Scientist: How does a minibinder grip a site that mixes an open strand edge, hydrophobic side chains and charges of both signs? The target is a VCBS repeat-containing protein from Hymenobacter.

Target sequence: MRTSSFTLLLLASGMCAALTACDSTRPVASESSDDSASTTPTVEASDVSFDREVTQGNYRFTVKTFGSQEQRVASIRSYRGTAQTIDPLRTDIMGAVTNVVSGDLNGNGKPELYIFTDNKKANGGLYAYEFGERGYTPITSPSTPTGSAGTGYAGQDTYQISGNKLVRTFPVNSATAATTGTAPATAATSRTVEYTLDSSGKFVMGQSMDAQR

Starting binder: QYNFSDDPDYTRNMYYYFRRKARRGRGALDEDERDLFFDYMYVFYERQGRYRELRRERRYYGQ

Folding the sequences together gives this model.
Amino acid sequence: MRTSSFTLLLLASGMCAALTACDSTRPVASESSDDSASTTPTVEASDVSFDREVTQGNYRFTVKTFGSQEQRVASIRSYRGTAQTIDPLRTDIMGAVTNVVSGDLNGNGKPELYIFTDNKKANGGLYAYEFGERGYTPITSPSTPTGSAGTGYAGQDTYQISGNKLVRTFPVNSATAATTGTAPATAATSRTVEYTLDSSGKFVMGQSMDAQR
Amino acid sequence: QYNFSDDPDYTRNMYYYFRRKARRGRGALDEDERDLFFDYMYVFYERQGRYRELRRERRYYGQ
Repeated sequence: MRTSSFTLLLLASGMCAALTACDSTRPVASESSDDSASTTPTVEASDVSFDREVTQGNYRFTVKTFGSQEQRVASIRSYRGTAQTIDPLRTDIMGAVTNVVSGDLNGNGKPELYIFTDNKKANGGLYAYEFGERGYTPITSPSTPTGSAGTGYAGQDTYQISGNKLVRTFPVNSATAATTGTAPATAATSRTVEYTLDSSGKFVMGQSMDAQR
Repeated sequence: QYNFSDDPDYTRNMYYYFRRKARRGRGALDEDERDLFFDYMYVFYERQGRYRELRRERRYYGQ
């Protein structure tokens, strides 16, 4: 890694111009068009809504999220010892973070970060990145499962990492499964779909299994 | 590195969220929040071509 990341940190300190505390001469409200009293108070006082540190190999990652509604933003920093290694990653996310997991699912020696959220929309609730010397590379989330594995899928995913696989679980409507035979129409069904991360950083669908619960 | 939504409503909401917090006073934003504030400020005005307003806002908050 060249020293570009450290250089960028030094450039960021250029905002020390904030020392001049000059907000009295032109009240920010004068551009109130952006502040627009559209007045729906959908944006609320910020808290750090999630803050966790995970470790993978020689790297330590801090993941903080901001916002208290469905829309949030994540800020991810990487460290080796006390030194930040590269520029932070900042990304929009949907939903509250339920967990953050690090791993190396394809065994290539580069850490991955998995951010799981409670977003229930189809194909939502997962944000994944591979960390390397050149930065964070997005890992594309799985699309709708293909073939019969996708039948009855309408989102509401729960993700976990198990072994070296991404595991996706979602409810399916079994009420339409009574096509032949005597299957009970009242049982709720969940489907689990497993994914492996291939050497090019793409999720590849593996086994699927239905279970009643 | 930035991976911001293409939806202009999300960008506006986050810019306003951090701007409202910044207006509470000096030191209201921590280091991450301040970086995010300027990032969303840039994206919000840049996508609309409002370069004069962007320069003014950056000067006001960033001096």

Colleague: The starting binder pairs a short strand with that edge and lays two helices on the neighboring surface. All structures and binding outcomes here are computed predictions, not measurements.

Scientist: Does the binder gain or lose affinity with R23K+E33Q?

Colleague: Neither; predicted affinity is about unchanged, so the starting design stays. Binder K23 drops the arginine's salt bridge to target D35, while binder Q33 rests against target F66 as the glutamate did. The pose shifts, and binder N3 loses a hydrogen bond to target T91 and binder F18 its contact with target F66. Neither the salt bridge nor the glutamate's charge seems essential.

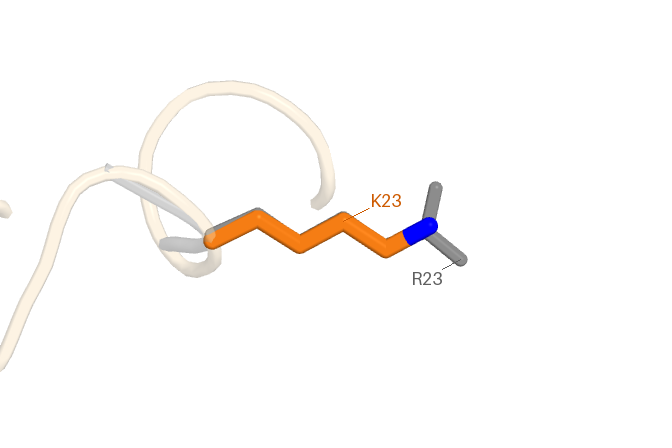
R23K, with the old side chain in gray laid onto the new pose and the new one in orange; target residues, blue elsewhere, are too distant to appear. Only one of the repeated predictions is pictured each time, with dashes for its possible hydrogen bonds; only those that persist from model to model count as bonds in the text.

Scientist: S5P+Y16E+Y60R: good idea or bad idea for binding?

Colleague: Bad idea; predicted binding drops, and no reliable pose emerges. The backbone of binder S5 hydrogen-bonds to target D92, whereas both tyrosines only graze the target. Proline lacks an amide hydrogen and restricts the backbone, so it may disrupt that bond, though the trial doesn't isolate it.

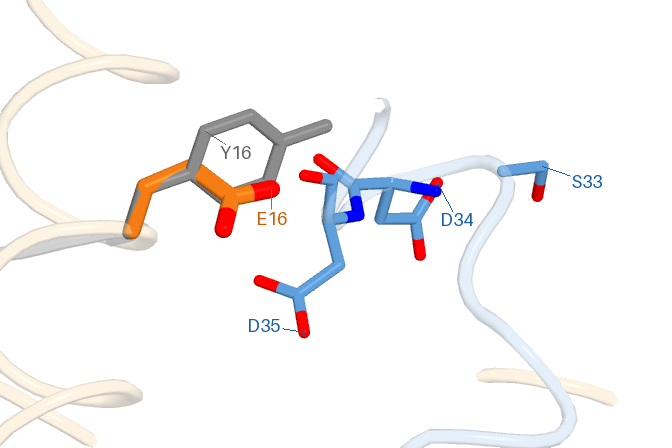
Y16E, laid onto the earlier pose, near target S33, D34 and D35.

Scientist: Does D35Y+Y40N+R56H give the target a stronger partner than the best design so far?

Colleague: No, a far weaker one is predicted, with no dependable placement. Binder D35 normally forms salt bridges with target R77 and R90, which tyrosine cannot do. Binder Y40 lies against target V73 and hydrogen-bonds to target D92, a reach asparagine probably lacks. Either loss could matter; binder R56 has no lasting contact.

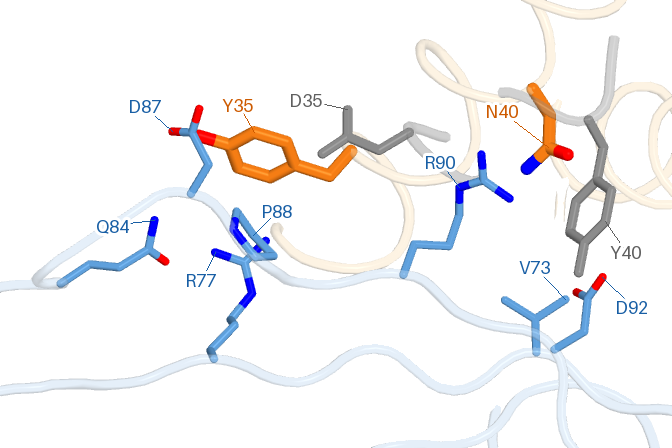
D35Y+Y40N, with target V73, R77, R90 and D92.

Scientist: What happens to binding when the binder carries F18M+R50K+E57K?

Colleague: It is expected to deteriorate sharply, and the new contacts are uncertain. Binder F18 sits on target F66 and V73, where flexible methionine may fit less well than a ring. Binder R50 pairs with target D34, a role lysine might retain, and binder E57 only brushes target E31. Their effects can't be separated.

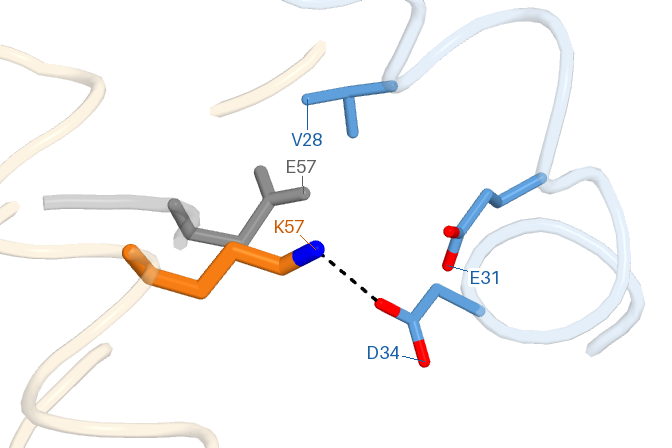
E57K, with target V28, E31 and D34.

Scientist: If we swap in Q1I+Y10T+Y45V, does the binder hold on any differently?

Colleague: Yes, it is predicted to lose hold, without settling into a clear pose. Binder Q1 hydrogen-bonds to the backbone of target Y136, binder Y10 leans on target Q71 and M94, and binder Y45 hydrogen-bonds to target D34. Isoleucine and valine have no polar side-chain groups and threonine is short, so any of these edits could contribute.

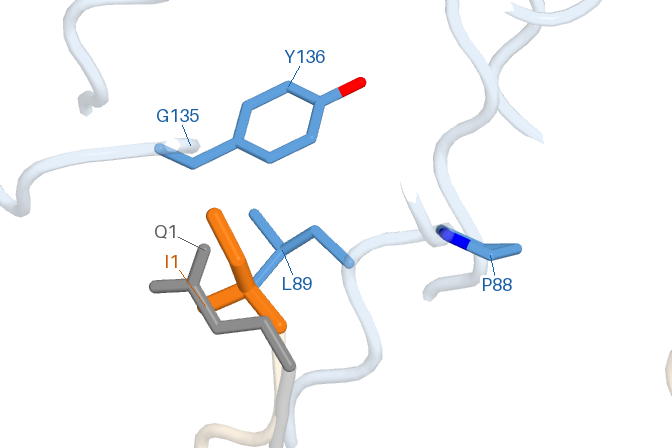
Q1I, laid onto the earlier pose, with target P88, L89, G135 and Y136.

Scientist: Is R23V+D32N an upgrade?

Colleague: No, a large predicted downgrade, with the pose unresolved. Binder D32 forms salt bridges with target K64 and R77 and hydrogen-bonds to target S75. Asparagine keeps its shape but removes its charge. Since binder R23's salt bridge looked dispensable earlier, I suspect D32N, although valine could also unsettle the helix.

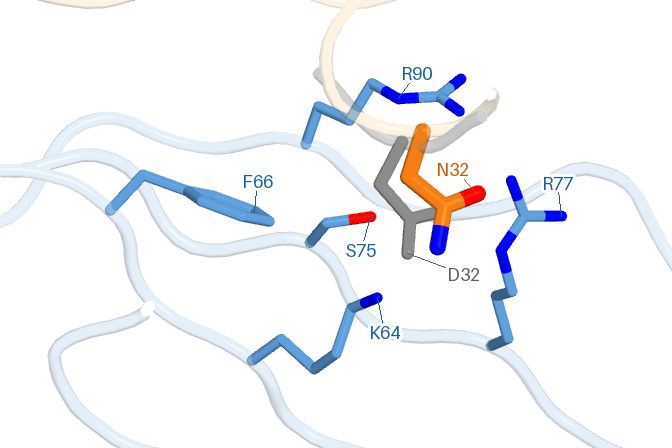
D32N, laid onto the earlier pose, with target K64, F66, S75 and R77.

Scientist: Tell me whether F18N+D30E gains or loses affinity.

Colleague: It loses predicted affinity, and its placement is unreliable. Polar asparagine is probably a poor substitute for binder F18 against target F66 and V73, consistent with the methionine trial. Binder D30 pairs with target K64, and glutamate keeps that charge but changes the reach, so it may contribute too.

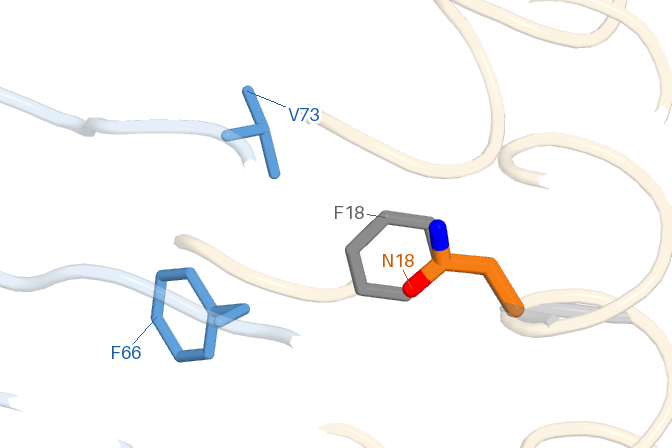
F18N, laid onto the earlier pose, with target F66 and V73.

Scientist: Y17E+K21E+Y40T: good idea or bad?

Colleague: Bad; computed binding drops steeply, leaving no trustworthy pose. Binder Y17 lies along target E44, A45, S46 and G67 and hydrogen-bonds to the backbone there and at target D47. Binder K21 has no stable contact, but adding glutamates near this acidic stretch may cause repulsion. Binder Y40's ring is also gone again.

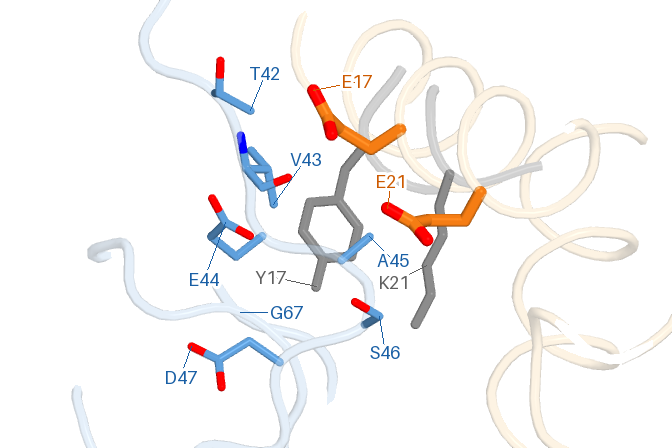
Y17E+K21E, with target E44, A45, S46, D47 and G67.

Scientist: Would R23I+D32Q make a stronger partner?

Colleague: No, a much weaker one in the predictions, with no convincing pose. Glutamine, like asparagine, cannot replace binder D32's salt bridges to target K64 and R77. That suggests the charge matters, but both trials also put a beta-branched residue at binder position 23, so the cause isn't isolated.

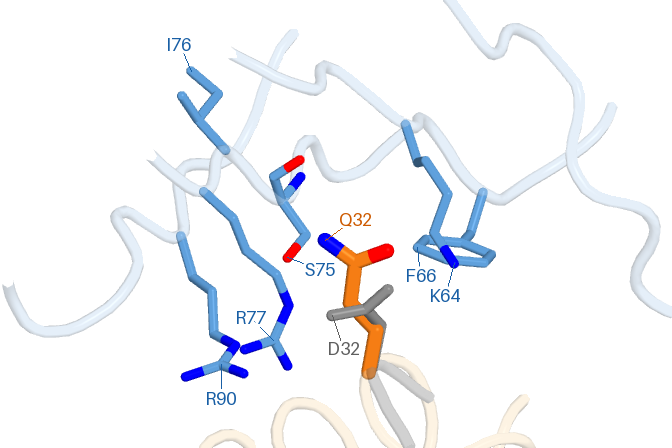
D32Q, laid onto the earlier pose, with target K64, F66, S75 and R77.

Scientist: What happens to binding with E33K+Y40K?

Colleague: Modelled binding deteriorates, and the new arrangement is unclear. Binder K40 might pair with target D92, but it has no ring to set against target V73. Binder E33 touches target F66, and reversing its charge may be unwelcome on a face bearing target K64 and R77. The starting design remains the best design so far.

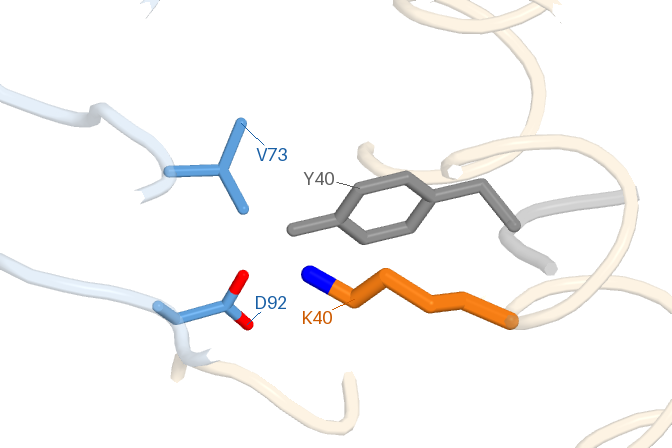
Y40K, laid onto the earlier pose, with target V73 and D92.

Scientist: With Y2L+N3Q+L36V swapped in, does the binder hold on differently?

Colleague: Yes, it is predicted to hold on better, and these edits carry forward. Binder Q3 keeps the strand pairing but trades side-chain hydrogen bonds with target T91 and Y129 for one to the backbone of target Y136, and reaches target L89 and P138. Binder L2 and V36 keep their predecessors' contacts. As the pose shifts, binder F4 meets target T91, while binder Y17 stops resting on target S46 and binder R23 loses its salt bridge. A snugger strand may explain the gain, but no single edit can claim it.

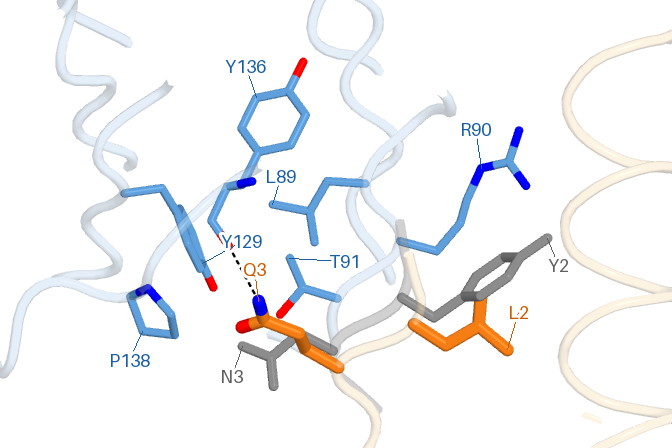
Y2L+N3Q, with the old binder laid onto the new pose, beside target L89, R90, T91, Y136 and P138.

Scientist: Is Q1M+Q3W an upgrade on that?

Colleague: No, a predicted downgrade. The pose shifts but the backbone pairing survives, and binder W3 touches more of the target, adding Y129, Y136 and T137. However, both binder glutamines' hydrogen bonds to the backbone of target Y136 disappear. Extra bulk apparently doesn't compensate for those polar contacts.

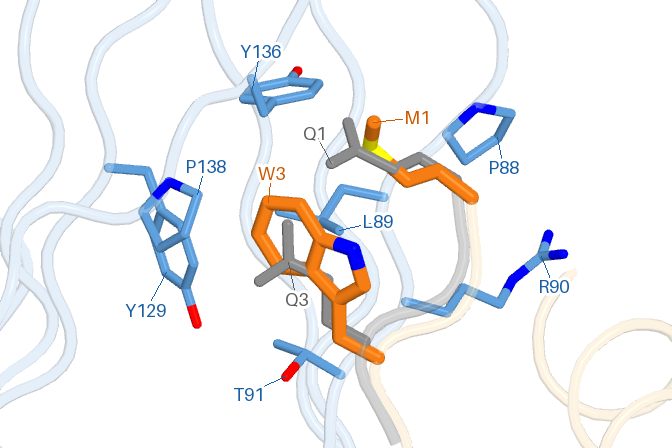
Q1M+Q3W, with target L89, T91, Y129, Y136 and P138.

Scientist: Does Y10W+R26P gain or lose affinity?

Colleague: It gains predicted affinity and becomes the best design so far. Binder Y10 had come to hydrogen-bond with the backbone of target R72 and I93. In a shifted pose, tryptophan gives up those bonds and lies against target I93 as well as Q71, D92 and M94. The broader ring may suit this patch. Binder position 26 makes no persistent contact either way, though proline could stiffen its loop.

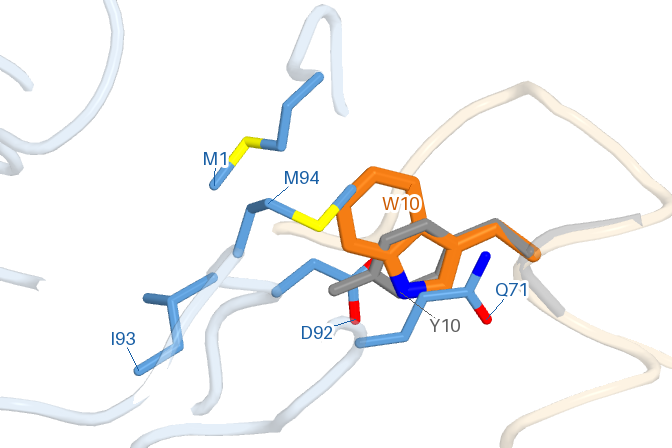
Y10W, with the old binder laid onto the new pose, beside target Q71, D92, I93 and M94.

Scientist: And D30G+F37L, good idea or bad?

Colleague: Good idea; predicted affinity rises, and both edits are kept. By now binder D30 has no steady partner on the target, and binder F37 only skims target L19. Neither replacement makes a lasting contact. The pose shifts, but the contacts don't explain the gain.

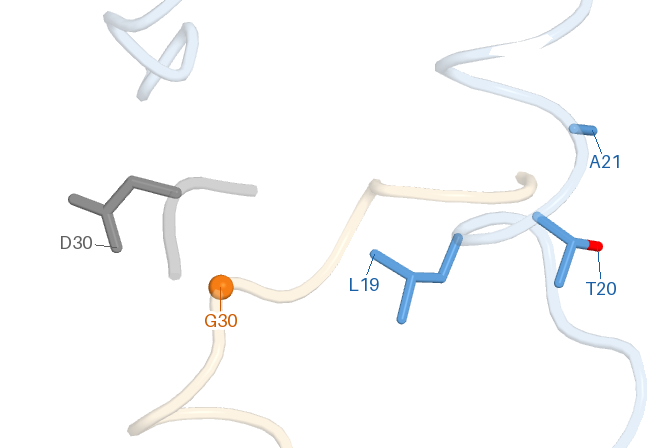
D30G, with target L19, T20 and A21.

Scientist: Does W10Y+R58L give the target a stronger partner than the best design so far?

Colleague: No, a weaker one is predicted. Binder Y10 regains its hydrogen bonds to the backbone of target R72 and I93 but lacks tryptophan's packing against I93. Elsewhere, binder Q3 recovers a bond to target Y136 that had lapsed, and binder D35 loses its salt bridge to target R77. Binder position 58 has no regular contact. This reversal supports tryptophan at position 10, although each comparison includes another edit.

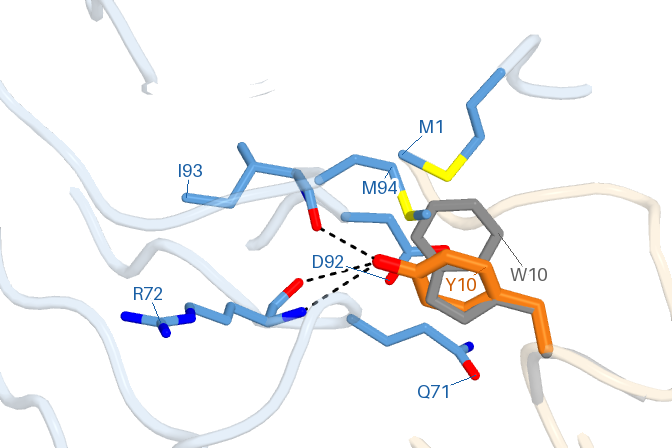
W10Y, with the old binder laid onto the new pose, beside target Q71, R72, I93 and M94.

Scientist: Which design is best overall?

Colleague: The one carrying Y2L+N3Q+Y10W+R26P+D30G+L36V+F37L. It is predicted to bind far better than the start, with a confidently modelled interface.

Its sequence: QLQFSDDPDWTRNMYYYFRRKARRGPGALGEDERDVLFDYMYVFYERQGRYRELRRERRYYGQ

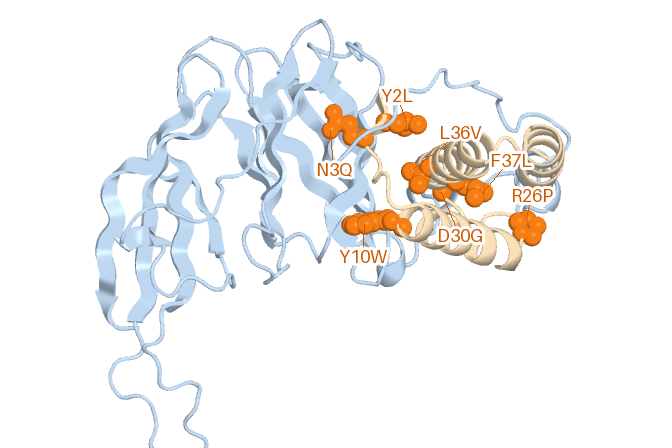
The whole final complex, with the target pale blue, the binder pale orange and side chains that differ from the start as orange spheres.

Scientist: So what does this target want from a binder?

Colleague: The predictions favor a binder strand paired with target P88, R90 and D92, with glutamines at binder positions 1 and 3. They favor aromatic rings on the binder's helices: W10 against target I93 and M94, Y17 by target G67, F18 on target F66 and V73, and Y40 spanning target V73 and D92. They also favor acids at binder positions 32 and 35, facing target K64, R77 and R90. Smaller aliphatic side chains suffice at binder positions 2 and 36.

Because the edits came in groups, each preference is an inference. With that limit, the predictions argue against neutralizing those acids, replacing those rings with nonaromatic side chains, putting proline at binder position 5, or trading the strand's glutamines for hydrophobic bulk.